# Reviewing nanobody mutations against a bacterial acylphosphatase-like protein

The target is a bacterial acylphosphatase-like domain-containing protein.

Target sequence: MNKCLRITMKATFPDNFLIVFIQKQAKKFDLEGTAQLDDKDPKMIKIAVCGKGDSLDDFIDAIYSGTKGFELHDLEIEPFLKEKEYRQVFRIIE

Starting nanobody, numbered sequentially along the chain: DVQLVESGGGLVQPGGSLRLSCAASGRDFNTKLTGWFRQAPGKAREFVVAIIQIGNGNDAVSLEGRFTISRDNAKNTVYLQINSLRPEDTAVYYCASAPPDHGRGLIRANFLDYWGQGTLVTVSS

The two are predicted to dock like this:
């Protein structure tokens, strides 16, 4: 059964982190959704991600483990009911 | 060895608010991950919200949902604020956590080693 999560995080991260890491991990685990930087806070990332429960857990574990240049400060996760089609792709929103 | 104790449940009217607490005790104060789950009668346990807090102590990230989570490191306690309560929120609420190096399995509750006994929230007029 597919589930959807909103993930809001504050972090320090390298250039192109959303494409190089977040999108890459979402594709690796066959997840769909979006990620974007917050308009006002450059350290805040907002993610909407949907997929199988095990894949979502793997995705969260990947974020927690991180990558070079990434320092997680705070992360909150909540479920939501899917109301739009992501068409089985994970996109970065400008 | 960590023990988690939930409190703050009770009977509340629709539209009301309630704050649940998850107090951690024991020798391992290094737990950063806290998740809240709930189980309604006759239903499977479901994930409600989680926080991983590594930075300072009082940074609550505001989510747009009815559930807000925060942490008081001095009391080793995590709070779940539930607003605009509905009858479908009636459930036993559990907090759960894992050692810092076991922060996996949040959605499936795999590798969440520490669970509280639960606190009952009843929403009725």
């Amino acid at each position: 059964m597919n589930k959807c999560l909103r993930i809001t995080m504050k972090a320090t991260f390298p250039d192109n982190f959303l494409i190089v890491f977040i999108q890459k991990q979402a594709k690796k685990f066959d997840l769909e959704g979006t990620a974007q930087l917050d308009d006002k806070d450059p350290k805040m990332i907002k993610i909407a991600v949907c997929g199988k429960g095990d894949s979502l857990d793997d995705f969260i574990d990947a974020i927690y483990s991180g990558t070079k240049g990434f320092e997680l400060h705070d992360l909150e996760i909540e479920p939501f009911l899917k109301e739009k089609e992501y068409r089985q792709v994970f996109r970065i929103i400008e | 060895d960590v023990q988690l104790v939930e409190s703050g449940g009770g009977l509340v009217q629709p539209g009301g608010s309630l704050r649940l607490s998850c107090a951690a005790s024991g020798r391992d104060f290094n737990t950063k991950l806290t998740g809240w789950f709930r189980q309604a009668p006759g239903k499977a346990r479901e994930f409600v919200v989680a926080i991983i807090q590594i930075g300072n102590g009082n940074d609550a990230v505001s989510l747009e949902g009815r559930f807000t989570i925060s942490r008081d490191n001095a009391k080793n306690t995590v709070y779940l604020q539930i607003n605009s309560l509905r009858p479908e929120d009636t459930a036993v609420y559990y907090c759960a956590s894992a050692p810092p190096d076991h922060g996996r399995g949040l959605i499936r509750a795999n590798f969440l080693d520490y669970w509280g006994q639960g606190t009952l929230v009843t929403v009725s007029s």

All structures and binding changes described here are computational predictions, and none has been confirmed by measurement.

## G105R

The first reference, the best design so far, is the starting nanobody. Its Gly105, in CDR3, only grazes Asp57 on a target helix. Judged against the reference, the G105R candidate's predicted hold on the target is far looser. Arginine might seem to suit an acidic neighbor, but no reliable binding arrangement emerges, so contacts cannot explain the loss. The mutation is set aside.

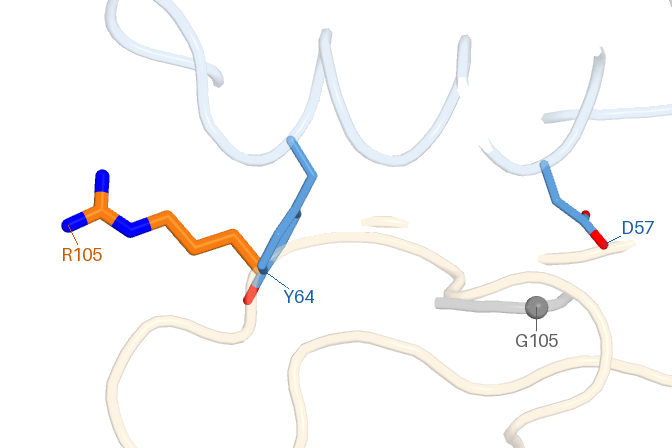
G105R laid onto the reference pose near target Asp57 and Tyr64, with the old side chain gray, the new one orange and target residues blue. Dashes in these pictures mark polar contacts in a single prediction; the text goes by what most predictions agree on, which may be fewer bonds.

## G55S

Gly55 in CDR2 forms a backbone-to-backbone hydrogen bond with target His73. Upon G55S, the complex is predicted to form about as readily. Serine keeps that bond, and binder Glu64 gains a contact with target Arg6. A main-chain bond needs no particular side chain, which probably explains the tolerance. The reference keeps glycine.

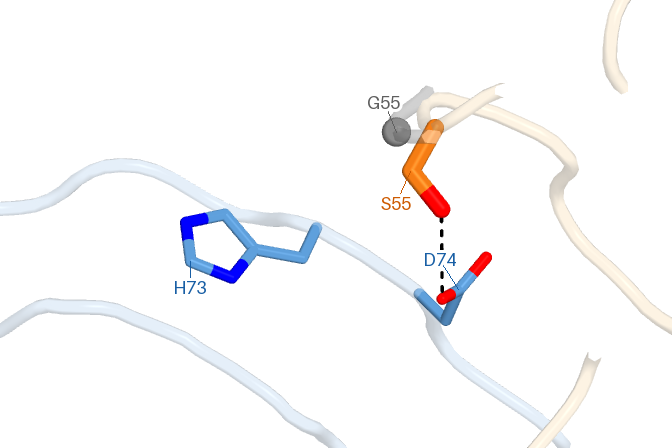
G55S beside target His73 and Asp74.

## L106F and I107Y

In CDR3, Leu106 rests on target Ile60, while Ile107 lies against target Lys3, Leu5, Gly53 and Asp57. Both hydrogen-bond to that Asp57 through their backbones. The predicted effect of L106F with I107Y on binding is a reduction. The candidate cannot be placed on the target with confidence and is dropped. Adjacent aromatic rings may crowd the loop, but neither mutation can be blamed individually.

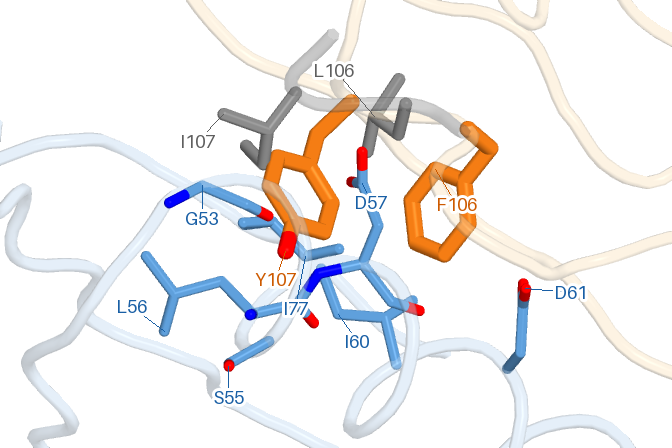
L106F and I107Y laid onto the reference pose near target Leu56, Asp57, Ile60 and Ile77.

## H102R, G105R and I107F

This candidate alters CDR3 at His102, which has no lasting target contact, at Gly105, which brushes target Asp57, and at Ile107, which sits between the target's Leu5 strand and Asp57 helix. If tested, it should come out ahead of the reference, and it takes over that role.

Arg102 also makes no lasting contact. Arg105 lies against target Asp57 and forms a salt bridge with Asp61, while Phe107 keeps the isoleucine's contacts and adds target Leu56. Binder Leu106 now reaches target Ile77. Charge pairing and fuller hydrophobic packing are plausible contributors, though the credit cannot be divided. G105R alone was strongly unfavorable, so its effect appears to depend on the surrounding loop.

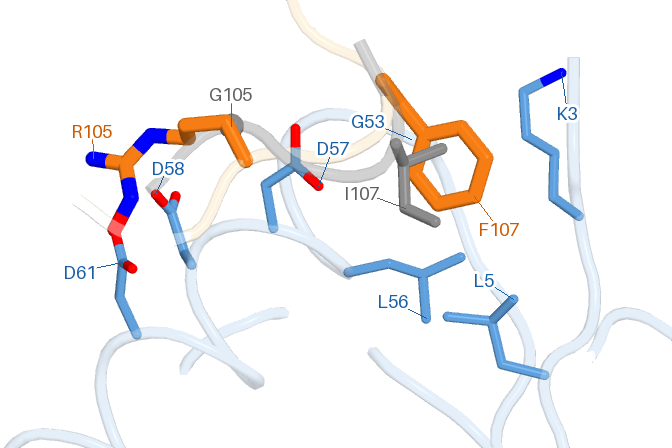
G105R and I107F with target Lys3, Leu5, Leu56, Asp57 and Asp61.

## L106M

Leu106 of the binder touches target Ile77 and makes a backbone hydrogen bond to Asp57. With L106M, the modelled grip on the target is looser than the reference's. Methionine retains both interactions. Elsewhere, binder Arg104 gains packing against target Asp61, and binder Val61 loses target Lys10. These shifts do not clearly explain the result, although a flexible, unbranched side chain may support the loop less well. Leucine stays.

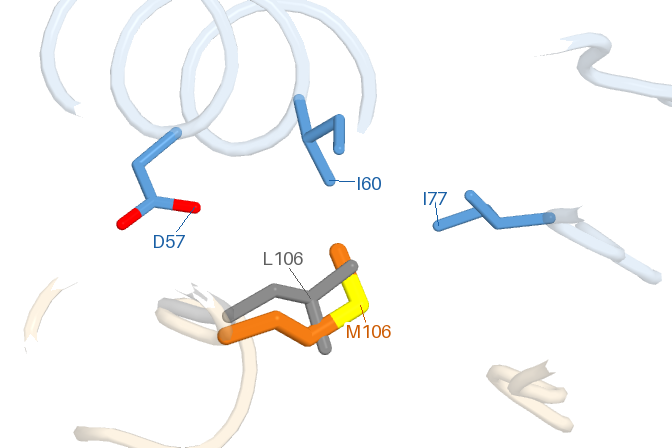
L106M near target Asp57, Ile60 and Ile77.

## A50Y

Ala50 in CDR2 pairs its backbone with that of Ile77 on a target strand. Upon A50Y, the complex is expected to form much less readily. No dependable bound structure is obtained, and the mutation is discarded. Paired backbones sit close together, so a likely reason is that the ring has no room and disrupts the pairing.

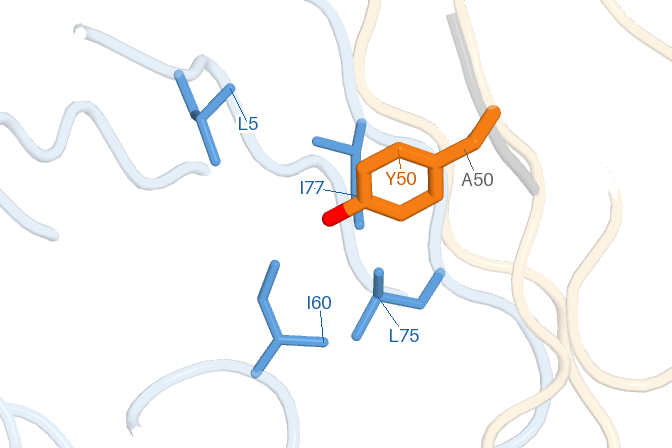
A50Y laid onto the reference pose among target Leu5, Ile60, Leu75 and Ile77.

## R105K, L106Y and F107W

In the reference, Arg105 bridges to target Asp61, Leu106 touches target Ile77, and Phe107 covers the patch around target Leu5 and Leu56. The computed effect of R105K, L106Y and F107W together is a large reduction in binding. The model finds no convincing placement, and the reference stands. Lysine preserves the charge, so the added bulk at 106 and 107 is a reasonable suspect, but no mutation is isolated.

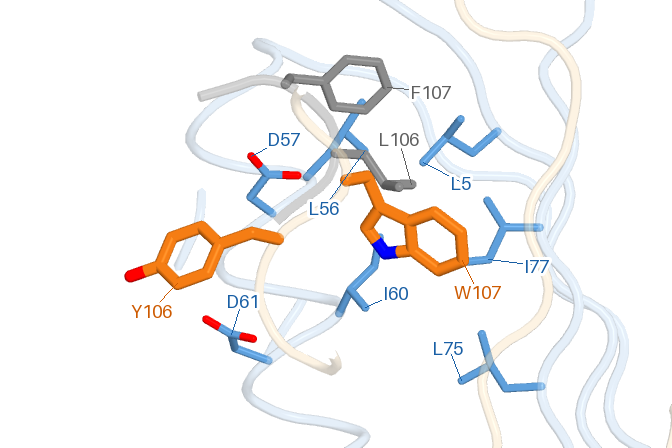
L106Y and F107W laid onto the reference pose near target Leu5, Leu56, Asp57, Ile60 and Ile77.

## I54T and G103W

Ile54 in CDR2 contacts target Tyr64 and Leu72 and pairs its backbone with His73. Gly103 in CDR3 just skims target Asp61. In a test, I54T with G103W would be expected to fall behind the reference.

Thr54 keeps the pairing and the Leu72 contact and adds hydrogen bonds to the backbone of target Leu72 and His73, but no longer touches Tyr64. Trp103 settles against target Ile60 and Tyr64. Meanwhile, binder Arg104 loses its hydrogen bonds to target Asp61 and Tyr64, and binder Val61 loses target Lys10. The new interactions may not repay those displaced, and neither mutation is kept.

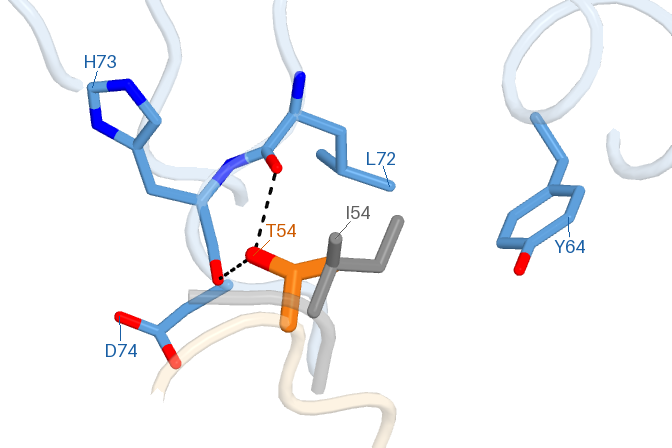
I54T with target Tyr64, Leu72, His73 and Asp74.

## R104F and F107Y

Binder Arg104 makes a backbone hydrogen bond to target Asp61 and both leans on and hydrogen-bonds to Tyr64. Binder Phe107 contacts target Lys3, Leu5, Gly53, Leu56 and Asp57. Judged against the reference, the candidate with R104F and F107Y has a firmer predicted hold, and it becomes the reference.

Phe104 only brushes target Ile60 and Asp61, and Tyr107 reproduces the phenylalanine's contacts. Elsewhere, binder Asp59 and Leu63 gain contacts with target Lys10 and Ile77 respectively, while binder Ile54 loses target Tyr64 and Arg105 stops packing against target Asp57. The mutated residues' own contacts do not explain the gain, which may come from a resettling of the interface.

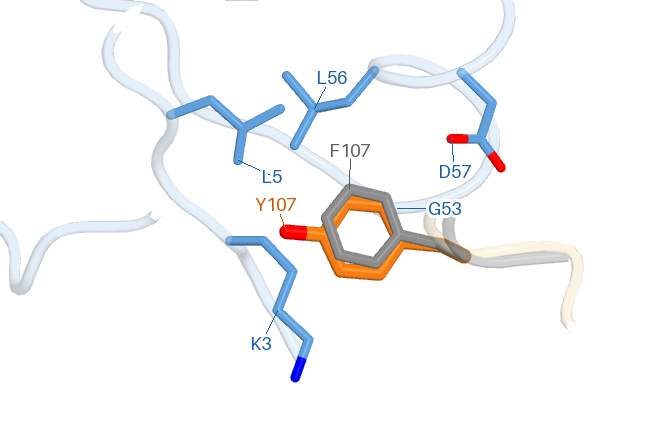
F107Y against target Lys3, Leu5, Gly53, Leu56 and Asp57.

## G55R

Binder Gly55 still meets target His73 through the backbone alone. Upon G55R, the modelled complex forms about as readily as the reference's. Arginine keeps the bond, lies against His73 and adds a salt bridge to target Glu71. Packing against target Asp57 passes from binder Arg108 to Arg105. The new salt bridge may be worth little because water competes for such charges. The mutation is not adopted.

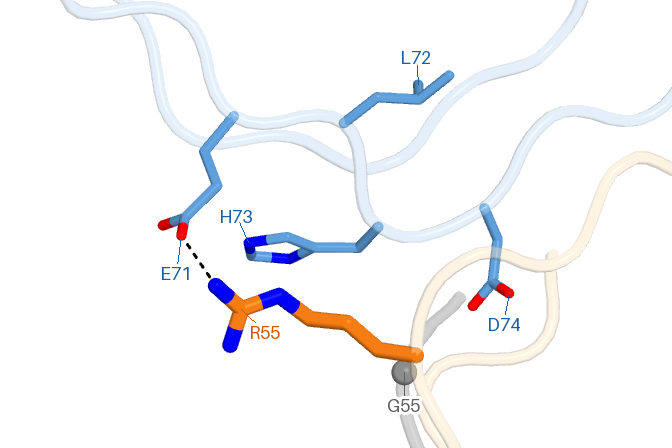
G55R beside target Glu71, Leu72, His73 and Asp74.

## G103R

Binder Gly103 makes only glancing contact with target Asp61. The predicted effect of G103R on binding is a reduction. Arginine comes no closer to a salt bridge, merely grazing the same residue. Binder Ile54 regains target Tyr64, but binder Asp59, Leu63 and Arg108 lose their packing against target Lys10, Ile77 and Asp57 respectively. With the earlier tryptophan candidate, this suggests that the loop benefits from glycine's small size or flexibility here. Glycine stays.

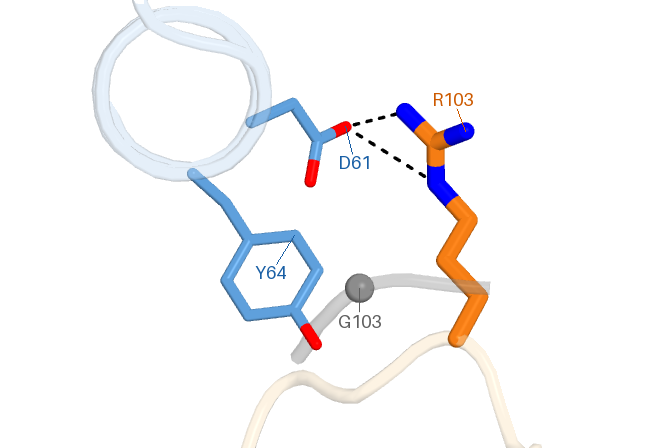
G103R near target Asp61 and Tyr64.

## L106P

Binder Leu106 retains its contact with target Ile77 and its backbone bond to Asp57. If L106P is tested, it is predicted to come out level with the reference. Proline, which has no backbone NH, loses the bond and scarcely reaches Ile77. Binder Phe104 moves onto target Tyr64 and Leu72, and binder Val49 meets target Glu78, while binder Phe47, Ile52 and Asp59 each give up a contact. Gains and losses seem to cancel, and the reference is unchanged.

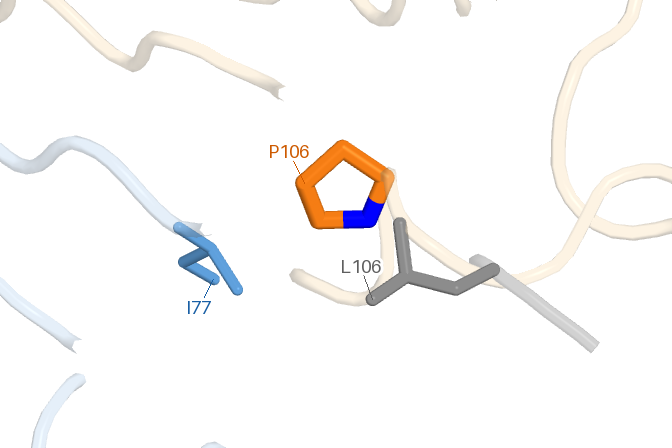
L106P near target Ile77, with the old binder laid onto the new pose.

## R108H

Arg108 in CDR3 forms salt bridges with target Asp54 and Asp58, hydrogen-bonds to the backbone of Asp54, and uses its own backbone to bond to Asp57. The R108H candidate's computed hold is neither firmer nor looser than the reference's. Histidine keeps only the bond to Asp57. However, binder Arg105 picks up a salt bridge with target Asp58 and packing against Asp57, so it may compensate on this acidic helix. Arg108 is retained.

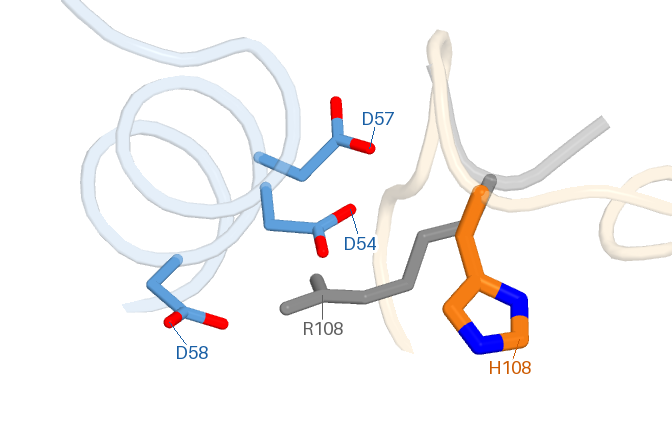
R108H facing target Asp54, Asp57 and Asp58.

## L106I

This mutation moves the side-chain branch of binder Leu106, which touches target Ile77 and bonds to Asp57, closer to the backbone. Upon L106I, the complex is predicted to form far more readily, making this candidate the reference.

Ile106 itself has no lasting target contact. Binder Asp101 gains a backbone hydrogen bond to target Tyr64, and binder Val49 reaches target Glu78. Binder Phe47, Ile52 and Tyr107 lose target Leu5, Tyr64 and Lys3 respectively, and binder Asp59 approaches the like-charged target Asp74.

In this arrangement, binder Phe104 lies against target Ile63, Tyr64 and Leu72, and binder Tyr107 against target Leu5, Ile60 and Ile77. Isoleucine probably acts indirectly, favoring a loop shape that seats both rings. Proline also shifted Phe104 without a net gain, so that move alone seems insufficient.

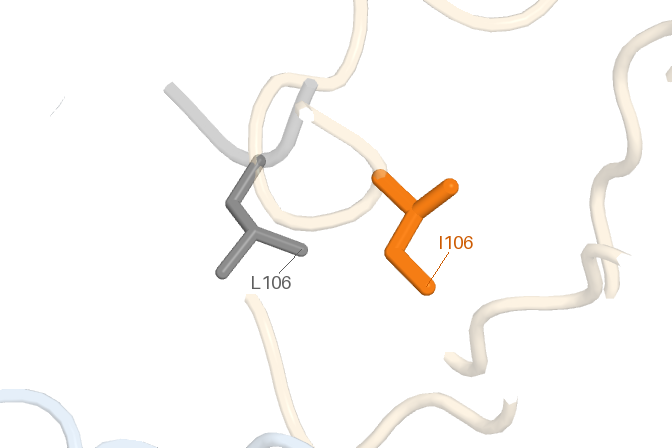
L106I with the old binder laid onto the new pose, where no target residue is close enough to be drawn.

## I51L and R108P

Ile51 in CDR2 rests against target Glu76. Binder Arg108 now forms a salt bridge with target Asp57 and hydrogen-bonds to the backbone of Gly53, close to the like-charged Lys3. The modelled effect of I51L with R108P is a large reduction in binding. No trustworthy complex emerges, and both are dropped. Proline removes the charge and constrains the backbone, while leucine could disturb the neighboring strand pairing, so either may be responsible.

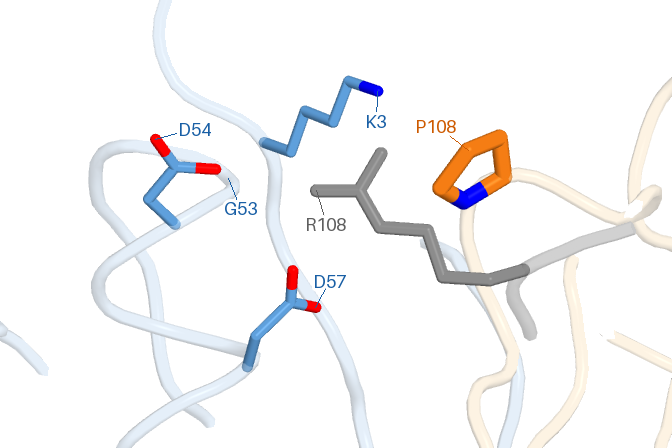
R108P laid onto the reference pose near target Lys3, Gly53, Asp54 and Asp57.

## F104L and Y107V

Binder Phe104 covers target Ile63, Tyr64 and Leu72. Binder Tyr107 covers target Leu5, Ile60 and Ile77 and hydrogen-bonds to Asp57. If tested, F104L with Y107V should trail the reference by a wide margin. The predicted position on the target becomes uncertain, and the reference keeps both rings. Smaller aliphatic side chains probably underfill these hydrophobic patches, though their separate costs are unknown.

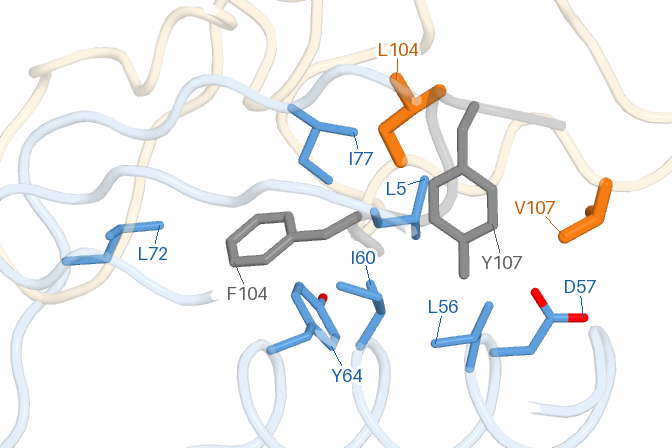
F104L and Y107V laid onto the reference pose near target Leu5, Asp57, Ile60, Tyr64, Leu72 and Ile77.

## A50W

Binder Ala50 continues to pair its backbone with target Ile77. With A50W, the predicted hold is far looser than the reference's. As with tyrosine, the model cannot settle on a bound arrangement. The same result with a different ring and a different CDR3 strengthens the inference that this position lacks room. Alanine stays.

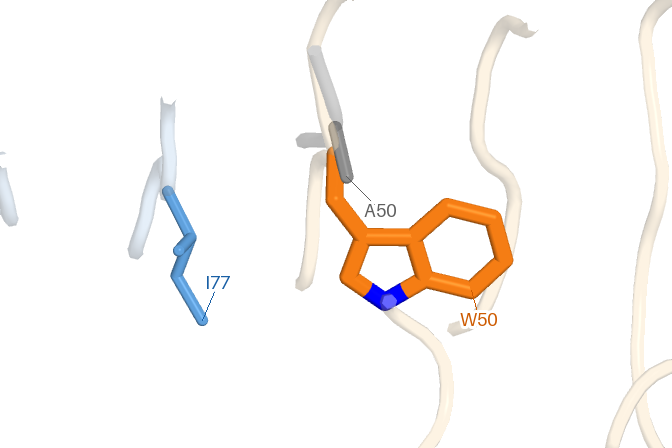
A50W beside target Ile77.

## I54L

Binder Ile54 touches target Leu72 and pairs its backbone with His73. Upon I54L, the complex is expected to form more readily, and the mutation is kept. Leucine has the same partners, so the contacts do not explain the gain. Its shape may simply fit better against target Leu72.

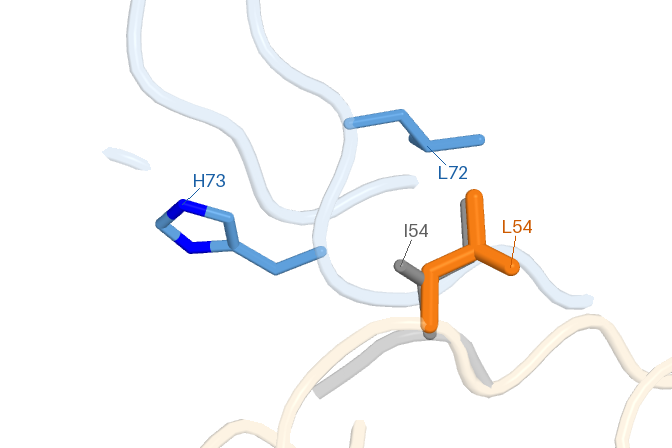
I54L with target Leu72 and His73.

## The final design

The I54L candidate is the best overall. It carries I54L, H102R, R104F, G105R, L106I and I107Y relative to the start, is predicted to bind far better, and has a confidently modelled interface.

Final sequence: DVQLVESGGGLVQPGGSLRLSCAASGRDFNTKLTGWFRQAPGKAREFVVAIIQLGNGNDAVSLEGRFTISRDNAKNTVYLQINSLRPEDTAVYYCASAPPDRGFRIYRANFLDYWGQGTLVTVSS

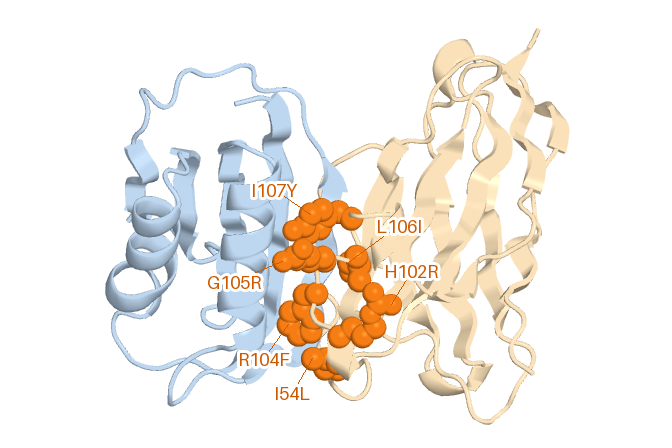
The whole final complex, with the target pale blue, the binder pale orange and the side chains that differ from the start as orange spheres.

## What the predictions favor for this target

The predictions favor a binder that pairs with one target strand and covers the neighboring helix. In CDR2, Ala50, Ile52, Leu54 and Gly55 make backbone bonds to target Ile77, Leu75 and His73. Position 50 appears to need a small side chain, position 54 does best with leucine among those tried, and position 55 accepts serine or arginine without benefit. The binder's hydrophobic Phe47, Val49, Ile51, Val61, Leu63 and Ile69 extend the contact along target Glu76 to Pro79, and binder Asp59 pairs with target Lys10.

In CDR3, aromatic rings are favored at 104, against target Ile63, Tyr64 and Leu72, and at 107, against target Leu5, Ile60 and Ile77, where tyrosine also hydrogen-bonds to Asp57. Arginines at 105 and 108 complement the helix's Asp57 and Asp61, although Arg105 is favored only alongside other loop mutations, and histidine could replace Arg108 in an earlier reference. Glycine at 103 and isoleucine at 106 seem to matter through loop shape.

The predictions argue against large rings at 50, bulk at 103, methionine at 106, aromatics at 106 and 107 together, shrinking both 104 and 107, and combining I51L with R108P. They also give little reason to add a positive charge merely because an acidic target residue is nearby.